Designing an antibody against a bacterial DNA methyltransferase

A lysine juts from a loop between helical patches on our target, bacterial methylated-DNA--[protein]-cysteine S-methyltransferase, a DNA repair protein. The binder is an antibody Fv. Every structure and outcome here is computed, and no affinity has been measured.

Target: MTKFQKKIYNFVSAIPKGKTASYKEVATAIGHPKAYRAVGNALNCNPQIGVIPCHRVIKSNGQIGNYVLGVKKKLELLSKERVKNS

Starting design: VH: QVQLQESGPGLVKPSQTLSLTCTVSGGSISSSDYYWSWIRQPPGKGLEWIGVIDYDGDTNYSPSLKSRVSISWDTSKNQFSLKLSSVTPADTAVYYCARRDVNRFFGGLDYWGQGTMVTVSS VL: QSALTQPPSVSGTPGQSVTISCAGANNNDFFIIYVSWYQQLPGTAPKLMIYKDNTRPSGIPDRFSGSKSGNTASLTISGLQAEDEADYYCASLYGSSGWVFGTGTKLTVL

Backbone model:
């Protein structure tokens, strides 16, 4: 696991239940503001699916983006956590 | 105006369980905007985060205290509580409860109780 | 040992600027995310001065500012006043929803 991946998983693990962050927000928070595609790649390599809450990372335009277990599952997890858009 | 008030015994004997309650007024502890935390400060020392309870009642604890700590709530009384088992004199501290703003901007601990001193002594 | 290190003390004279550092471990074990800063006057509860690295809550004077570069955060107090004499703590998120407080800095106004 790279230092870059560890930073991403540490940040993502701190996203509160019911809240989300964008790929750009994750990239900025870890000190690599232009690396949002690489953030997506790291989340697809999530070593602890269901423990590291990568489903809480969505696109900055509000679209949910991809998920290792599929978009339908990501939507289910976000709904169960009562994610709000307002 | 949200207000937090700690309550509980100021003196606890070694090996017993320290039990504190935080009463919240002016807001609901089940609001999805906030988590609720316990923090302590030994006399003359720094702040130490103990743990948190979220708006669903799920908890997370400091690794150093996890084996001895339990945080719970009573939403009907708008209260959350700390239990710390098997206390020693090293657990002597001022204990604070605090509110954490968990909106997407990752707010800080914005409201604190006044703190309550707990002494662990035989 | 705290994973967030602050200098034990800093001092300045009225009107000067002082900076208090908050450094995370320079290894793979700890990375600071979204730092907040707290002022603690003697005998009182801590007060939130800065959150999310550089954002002031309502009512906090703009002479208090925060920044972060790499794994080090900083609190800068410009136009130092006697009332700023206090203990200052940084805090960062650590792992799943946990907080770690820095070691604390005593600010003395000479």
């Amino acid at each position: 696991m790279t230092k870059f991946q560890k930073k991403i998983y540490n940040f993502v693990s701190a996203i509160p239940k019911g809240k989300t962050a964008s790929y750009k927000e994750v990239a900025t928070a870890i000190g690599h503001p232009k690396a949002y595609r690489a953030v997506g790649n790291a989340l697809n390599c999530n070593p602890q699916i269901g423990v590291i809450p990568c489903h809480r990372v969505i696109k900055s335009n509000g679209q949910i983006g991809n998920y290792v277990l599929g978009v339908k599952k990501k939507l289910e997890l976000l709904s169960k956590e009562r994610v709000k858009n307002s | 105006q949200v207000q937090l008030q700690e309550s509980g015994p100021g003196l606890v004997k070694p090996s017993q369980t320290l039990s504190l309650t935080c009463t919240v007024s002016g807001g609901s502890i089940s609001s999805s905007d906030y988590y609720w935390s316990w923090i302590r400060q030994p006399p003359g020392k720094g702040l130490e985060w103990i743990g948190v309870i979220d708006y669903d009642g799920d908890t997370n604890y400091s690794p150093s205290l996890k084996s001895r700590v339990s945080i719970s709530w009573d939403t009907s009384k708008n209260q959350f509580s700390l239990k710390l088992s098997s206390v020693t004199p090293a657990d002597t501290a001022v204990y604070y409860c605090a509110r954490r703003d968990v909106n997407r901007f990752f707010g800080g601990l914005d409201y604190w109780g006044q703190g309550t001193m707990v002494t662990v002594s035989s | 040992q705290s994973a967030l290190t602050q200098p034990p003390s800093v001092s300045g004279t009225p009107g000067q600027s002082v900076t208090i550092s908050c450094a995370g471990a320079n290894n793979n074990d700890f990375f600071i995310i979204y730092v907040s800063w707290y002022q603690q006057l003697p005998g009182t509860a801590p007060k939130l001065m800065i959150y999310k690295d550089n954002t002031r809550p309502s009512g906090i004077p703009d002479r208090f500012s925060g920044s972060k570069s790499g794994n080090t955060a900083s609190l800068t107090i410009s136009g130092l006043q006697a009332e700023d004499e206090a203990d200052y703590y940084c805090a960062s998120l650590y792992g799943s929803s946990g907080w770690v407080f820095g070691t604390g800095t005593k600010l003395t106004v000479l």

That lysine is K17. Target residues have no prefix, while H: and L: mark the antibody's heavy and light chains, each numbered sequentially. Every round tests swaps against the baseline, the best design so far.

Round 1. Problem: L:N28, in CDR-L1, grazes K3 and K6 on a target helix. Does L:N28D improve binding? Solution: No, predicted binding stays about the same, and the baseline stands. The aspartate forms a salt bridge with K3, and L:S96 gains contacts with S13 and A14. An exposed charge pair may earn little when water already suits both partners.

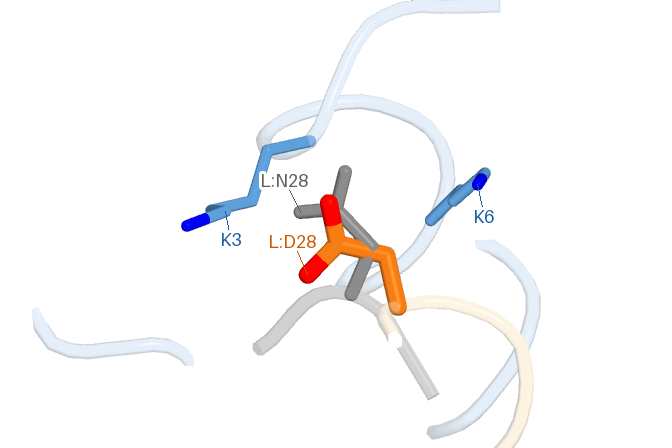
L:N28D beside K3 and K6, with the old side chain gray, the new one orange and target residues blue. Throughout, dashed lines are the polar contacts of just the one model drawn; only those that persist from model to model count as bonds in the text.

Round 2. Problem: H:D33 in CDR-H1 forms a salt bridge with K19, and H:N103 in CDR-H3 hydrogen-bonds to it. Would ordering H:D33L+H:N103D give us a better binder? Solution: No, the prediction is an equivalent one, so neither swap stays. The leucine finds no lasting partner while the new aspartate takes over the bridge. K19 seems content with an acid from either loop.

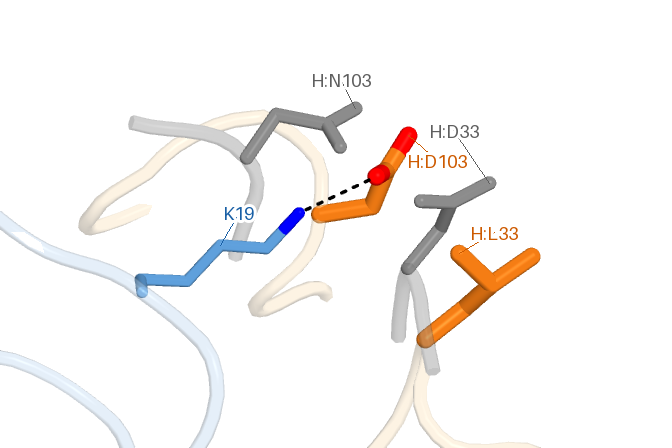
H:D33L+H:N103D around K19.

Round 3. Problem: L:S96, in CDR-L3, brushes S13. How does L:S96D fare against the baseline? Solution: It fares worse in the prediction and is dropped. The complex has no reliable modelled arrangement, so any explanation is tentative: a larger, charged group may fit poorly beside this uncharged stretch of helix.

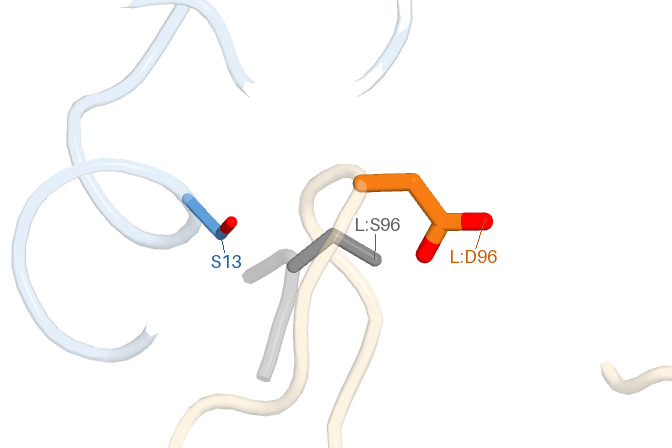
L:S96D beside S13.

Round 4. Problem: H:S32, in CDR-H1, lies at the fringe of K19 and K84. H:Y55, in CDR-H2, rests on K17 and R82 and hydrogen-bonds to the backbone of K17, G18 and E81. What does H:S32L+H:Y55W do to affinity? Solution: Predicted affinity rises, making this the baseline. Leucine leans on R82. Tryptophan covers K17, E81 and R82, keeping only the backbone bond to K17. Both may profit from the greasy stems of these charged residues, though we cannot split the credit.

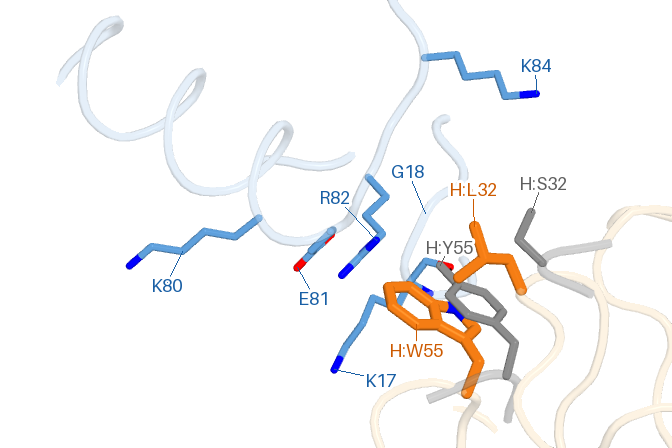
H:S32L+H:Y55W among K17, G18, E81, R82 and K84.

Round 5. Problem: H:D54 and H:D58, in CDR-H2, both form salt bridges with K17. Does H:D54S+H:D58S strengthen binding? Solution: No, predicted binding weakens, and the aspartates stay. The variant cannot be placed with confidence. Serine is short and neutral, so K17 probably loses much of the negative charge that holds it.

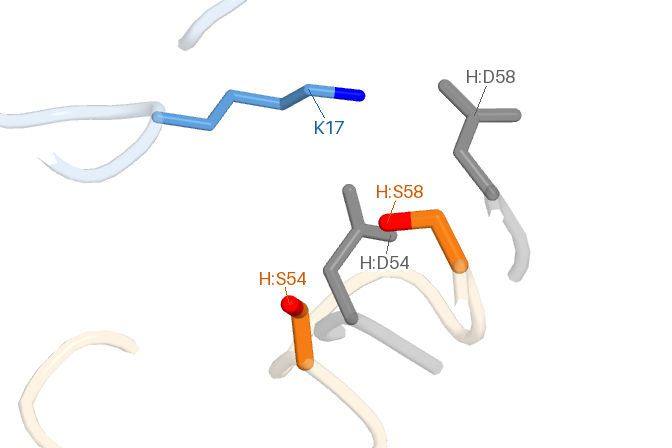
H:D54S+H:D58S around K17.

Round 6. Problem: H:W55 covers K17, E81 and R82, while H:F105 in CDR-H3 lies against I15, P16, K19 and A21. Would H:W55H+H:F105W be a better binder to order? Solution: Yes, it is predicted to be better and becomes the baseline. Histidine only skims K17, and H:N103 loses its bond to K19. The new tryptophan reaches F11 along with I15, P16 and K19. Its broad ring plausibly suits this largely nonpolar patch, but the paired swaps share the result.

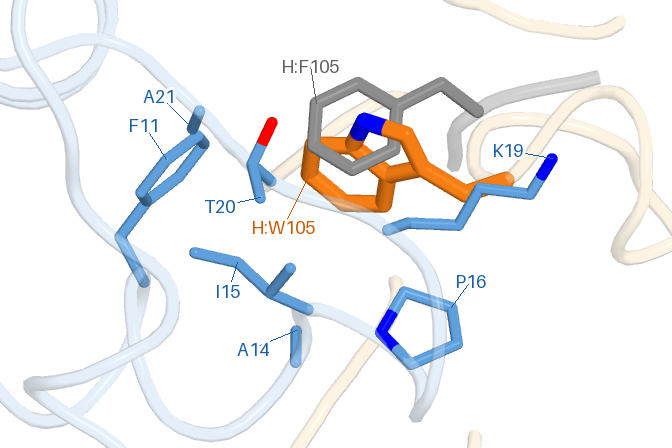
H:F105W against F11, I15, P16, K19 and A21.

Round 7. Problem: H:L32 now has no steady partner, and H:W105 spans F11, I15, P16 and K19. How does H:L32S+H:W105Y compare? Solution: It is predicted to fare far worse, so the baseline holds. No dependable binding geometry emerges. Losing the broad ring is the natural suspect, although the leucine could matter too.

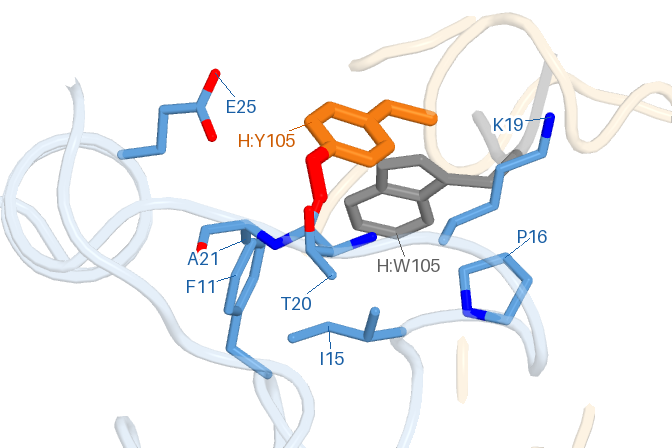
H:W105Y near F11, I15, P16 and K19.

Round 8. Problem: H:R100, in CDR-H3, makes glancing contact with A14 and P16. What is the effect of H:R100F on affinity? Solution: Predicted affinity falls sharply, and arginine stays. The variant's placement is uncertain, and such faint original contacts don't explain the loss. The arginine may support the loop's shape.

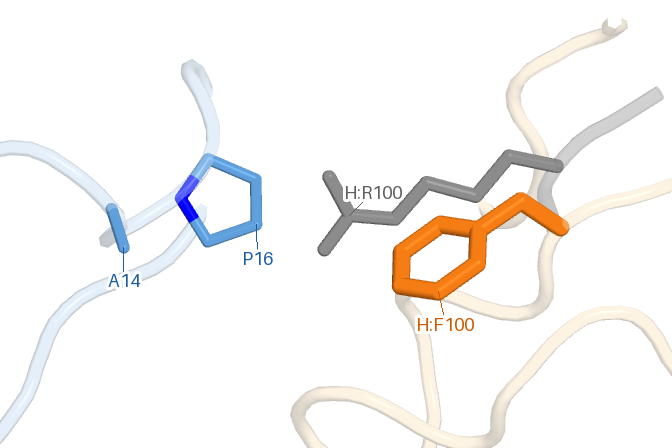
H:R100F beside A14 and P16.

Round 9. Problem: H:Y35, in CDR-H1, sits against P16 and hydrogen-bonds to the K17 backbone. Does H:Y35N help binding? Solution: Yes, predicted binding goes up, and the swap joins the baseline. Asparagine makes no consistent target contact, so the contacts don't account for the gain. Perhaps the smaller residue lets neighbouring loops settle.

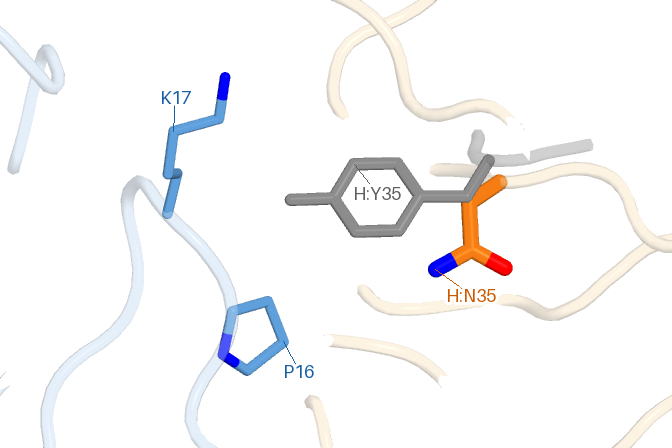
H:Y35N near P16 and K17.

Round 10. Problem: H:W105 now touches A14 as well as F11, I15, P16 and K19, and L:G95 in CDR-L3 grazes S13 and A14. Would ordering H:W105Y+L:G95Y get us a better binder? Solution: No, a far worse one is predicted, and both swaps are discarded. The model offers no trustworthy complex. The smaller heavy-chain ring could cost packing, and tyrosine could crowd the space that glycine leaves open.

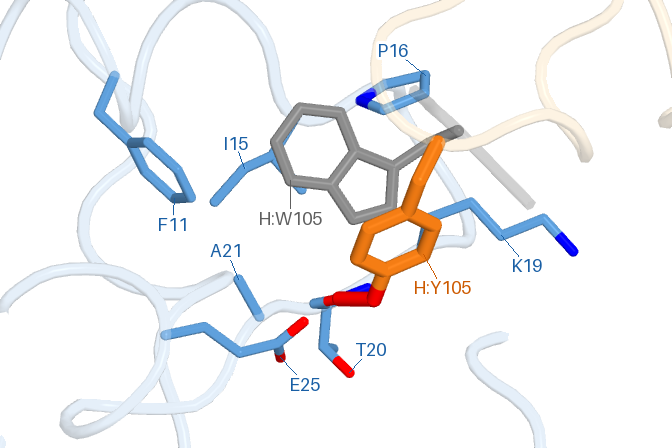
H:W105Y near F11, I15, P16 and K19.

Round 11. Problem: L:S96 still only brushes S13. How does L:S96T fare? Solution: Worse, by prediction, so serine remains. Threonine touches S13 just as lightly. Elsewhere H:D33 gains a salt bridge to K19 and H:H55 settles against K17, which hardly explains a loss. Since aspartate also lost here, the position may have little room beyond serine.

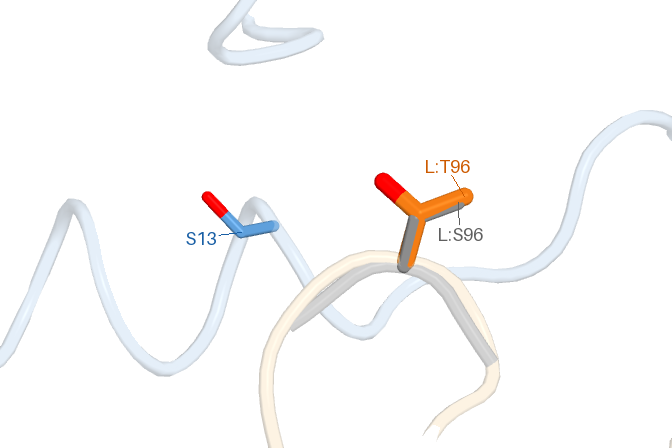
L:S96T beside S13.

Round 12. Problem: L:Y34, in CDR-L1, rests against F11. How does L:Y34W affect affinity? Solution: Computed affinity drops steeply, and we keep tyrosine. Tryptophan still meets F11, so the contacts leave the drop unexplained. The wider ring may fit awkwardly, or the tyrosine hydroxyl may be missed.

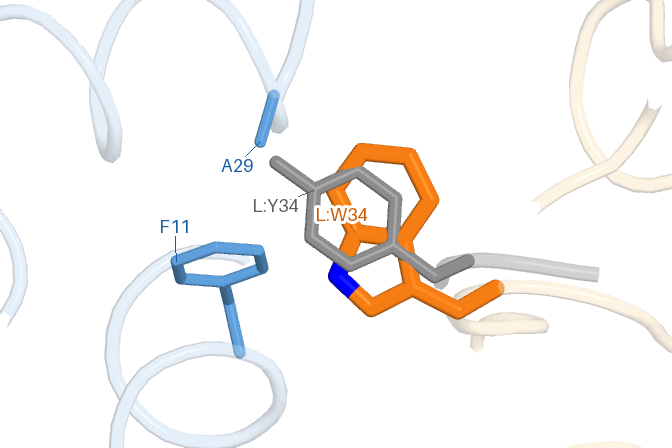
L:Y34W with F11 and A29.

Round 13. Problem: L:I33, in CDR-L1, nestles against N10, F11 and A14. Does L:I33P make binding tighter? Solution: No, predicted binding is far weaker, and the baseline is unchanged. The variant has no convincing docked position. Proline likely gives up isoleucine's reach across the helix, and its rigid backbone may distort the loop.

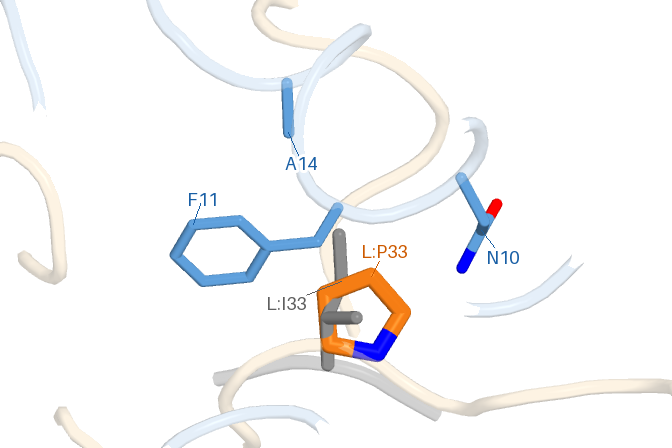
L:I33P laid onto the earlier design's pose, beside N10, F11 and A14.

Round 14. Problem: H:V102, in CDR-H3, presses on P16. Would H:V102I be the better binder to order? Solution: Yes, the prediction favors it, and it becomes the baseline. Isoleucine keeps P16 and also reaches K19. Its extra carbon probably fills space along the lysine's stem while preserving valine's branched shape.

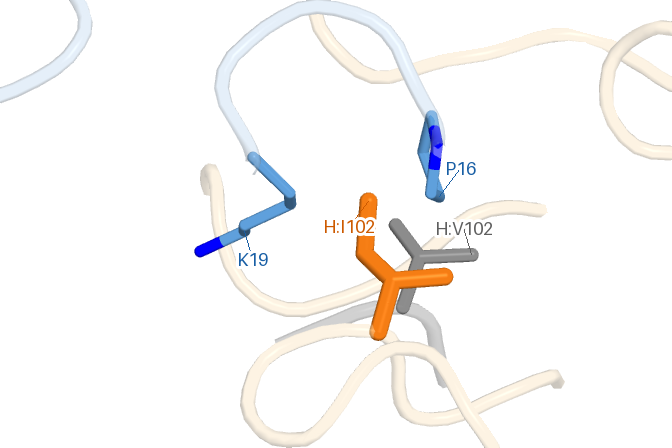
H:V102I against P16 and K19.

Round 15. Problem: H:W105 covers F11, A14, I15, P16 and K19 and now hydrogen-bonds to the T20 backbone. How does H:W105Y fare alone? Solution: It fares worse in the model, so tryptophan stays. Tyrosine merely skims T20, A21 and E25, while H:F106 picks up F11. This isolated swap suggests that the patch prefers tryptophan's broad face and ring NH, which probably contributed to the losses in rounds 7 and 10.

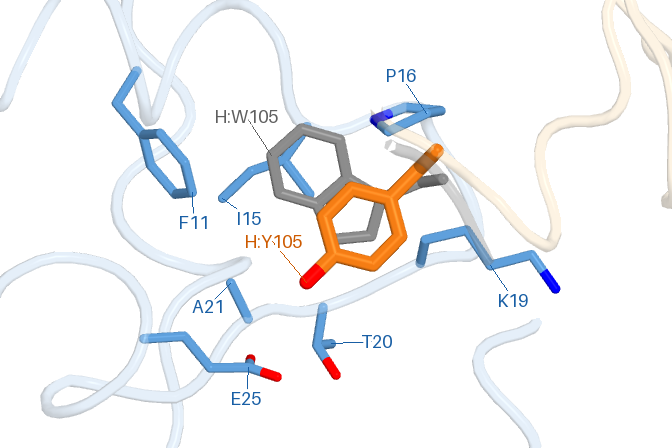
H:W105Y among F11, P16, T20, A21 and E25.

Round 16. Problem: H:D56, in CDR-H2, lies against K17 and forms salt bridges with K17 and R82. What does H:D56Q do to affinity? Solution: Predicted affinity increases, and the swap is kept. Glutamine hydrogen-bonds to K17 and the backbone of K80, E81 and V83, and rests against E81. H:H55 gains packing on K17 and a bond to the E81 backbone, and H:D33 bridges to K19. The longer amide can donate hydrogen bonds, as aspartate cannot, which likely suits the carbonyls at this helix end.

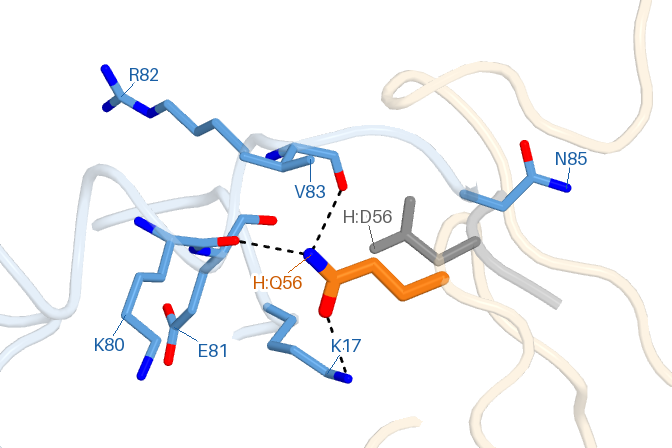
H:D56Q among K17, K80, E81, R82 and V83.

The best design is the one from round 16, carrying H:S32L+H:Y35N+H:Y55H+H:D56Q+H:V102I+H:F105W with the light chain unchanged. It is predicted to bind far better than the start, with a confidently modelled interface.

Final design: VH: QVQLQESGPGLVKPSQTLSLTCTVSGGSISSLDYNWSWIRQPPGKGLEWIGVIDHQGDTNYSPSLKSRVSISWDTSKNQFSLKLSSVTPADTAVYYCARRDINRWFGGLDYWGQGTMVTVSS VL: QSALTQPPSVSGTPGQSVTISCAGANNNDFFIIYVSWYQQLPGTAPKLMIYKDNTRPSGIPDRFSGSKSGNTASLTISGLQAEDEADYYCASLYGSSGWVFGTGTKLTVL

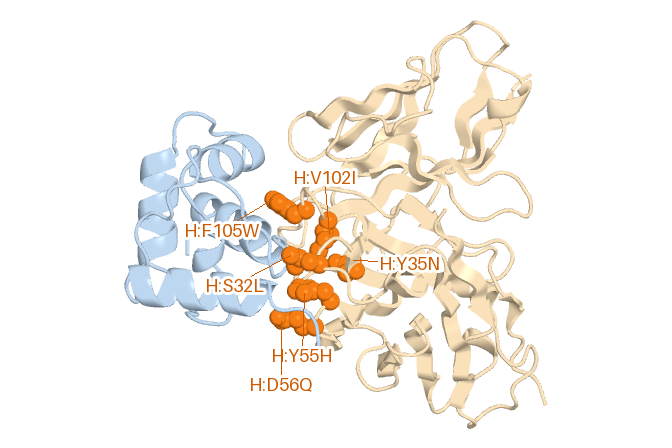
The whole final complex, target pale blue and binder pale orange, with side chains that differ from the start as orange spheres.

So what does this target want? Around K17, the predictions favor acids at H:D54 and H:D58, tested only together, beside a neutral hydrogen-bond donor, H:Q56, for the backbone from K80 to V83. H:H55 on K17 and H:L32 on R82 complete that side, though neither was tested alone. K19 pairs with an acid, here H:D33.

Across F11, I15, P16 and the stem of K19, they favor well-fitted nonpolar side chains: tryptophan at H:105 and isoleucine at H:102, with L:I33 and L:Y34 against the F11 helix. They also prefer asparagine to tyrosine at H:35, and keeping H:R100 and the small L:S96.

The predictions argue against stripping both acids from K17, tyrosine at H:105, proline at L:33, and larger rings at L:34 or an aromatic ring at H:100. Adding a salt bridge to K3, or moving the one to K19, brings no predicted gain.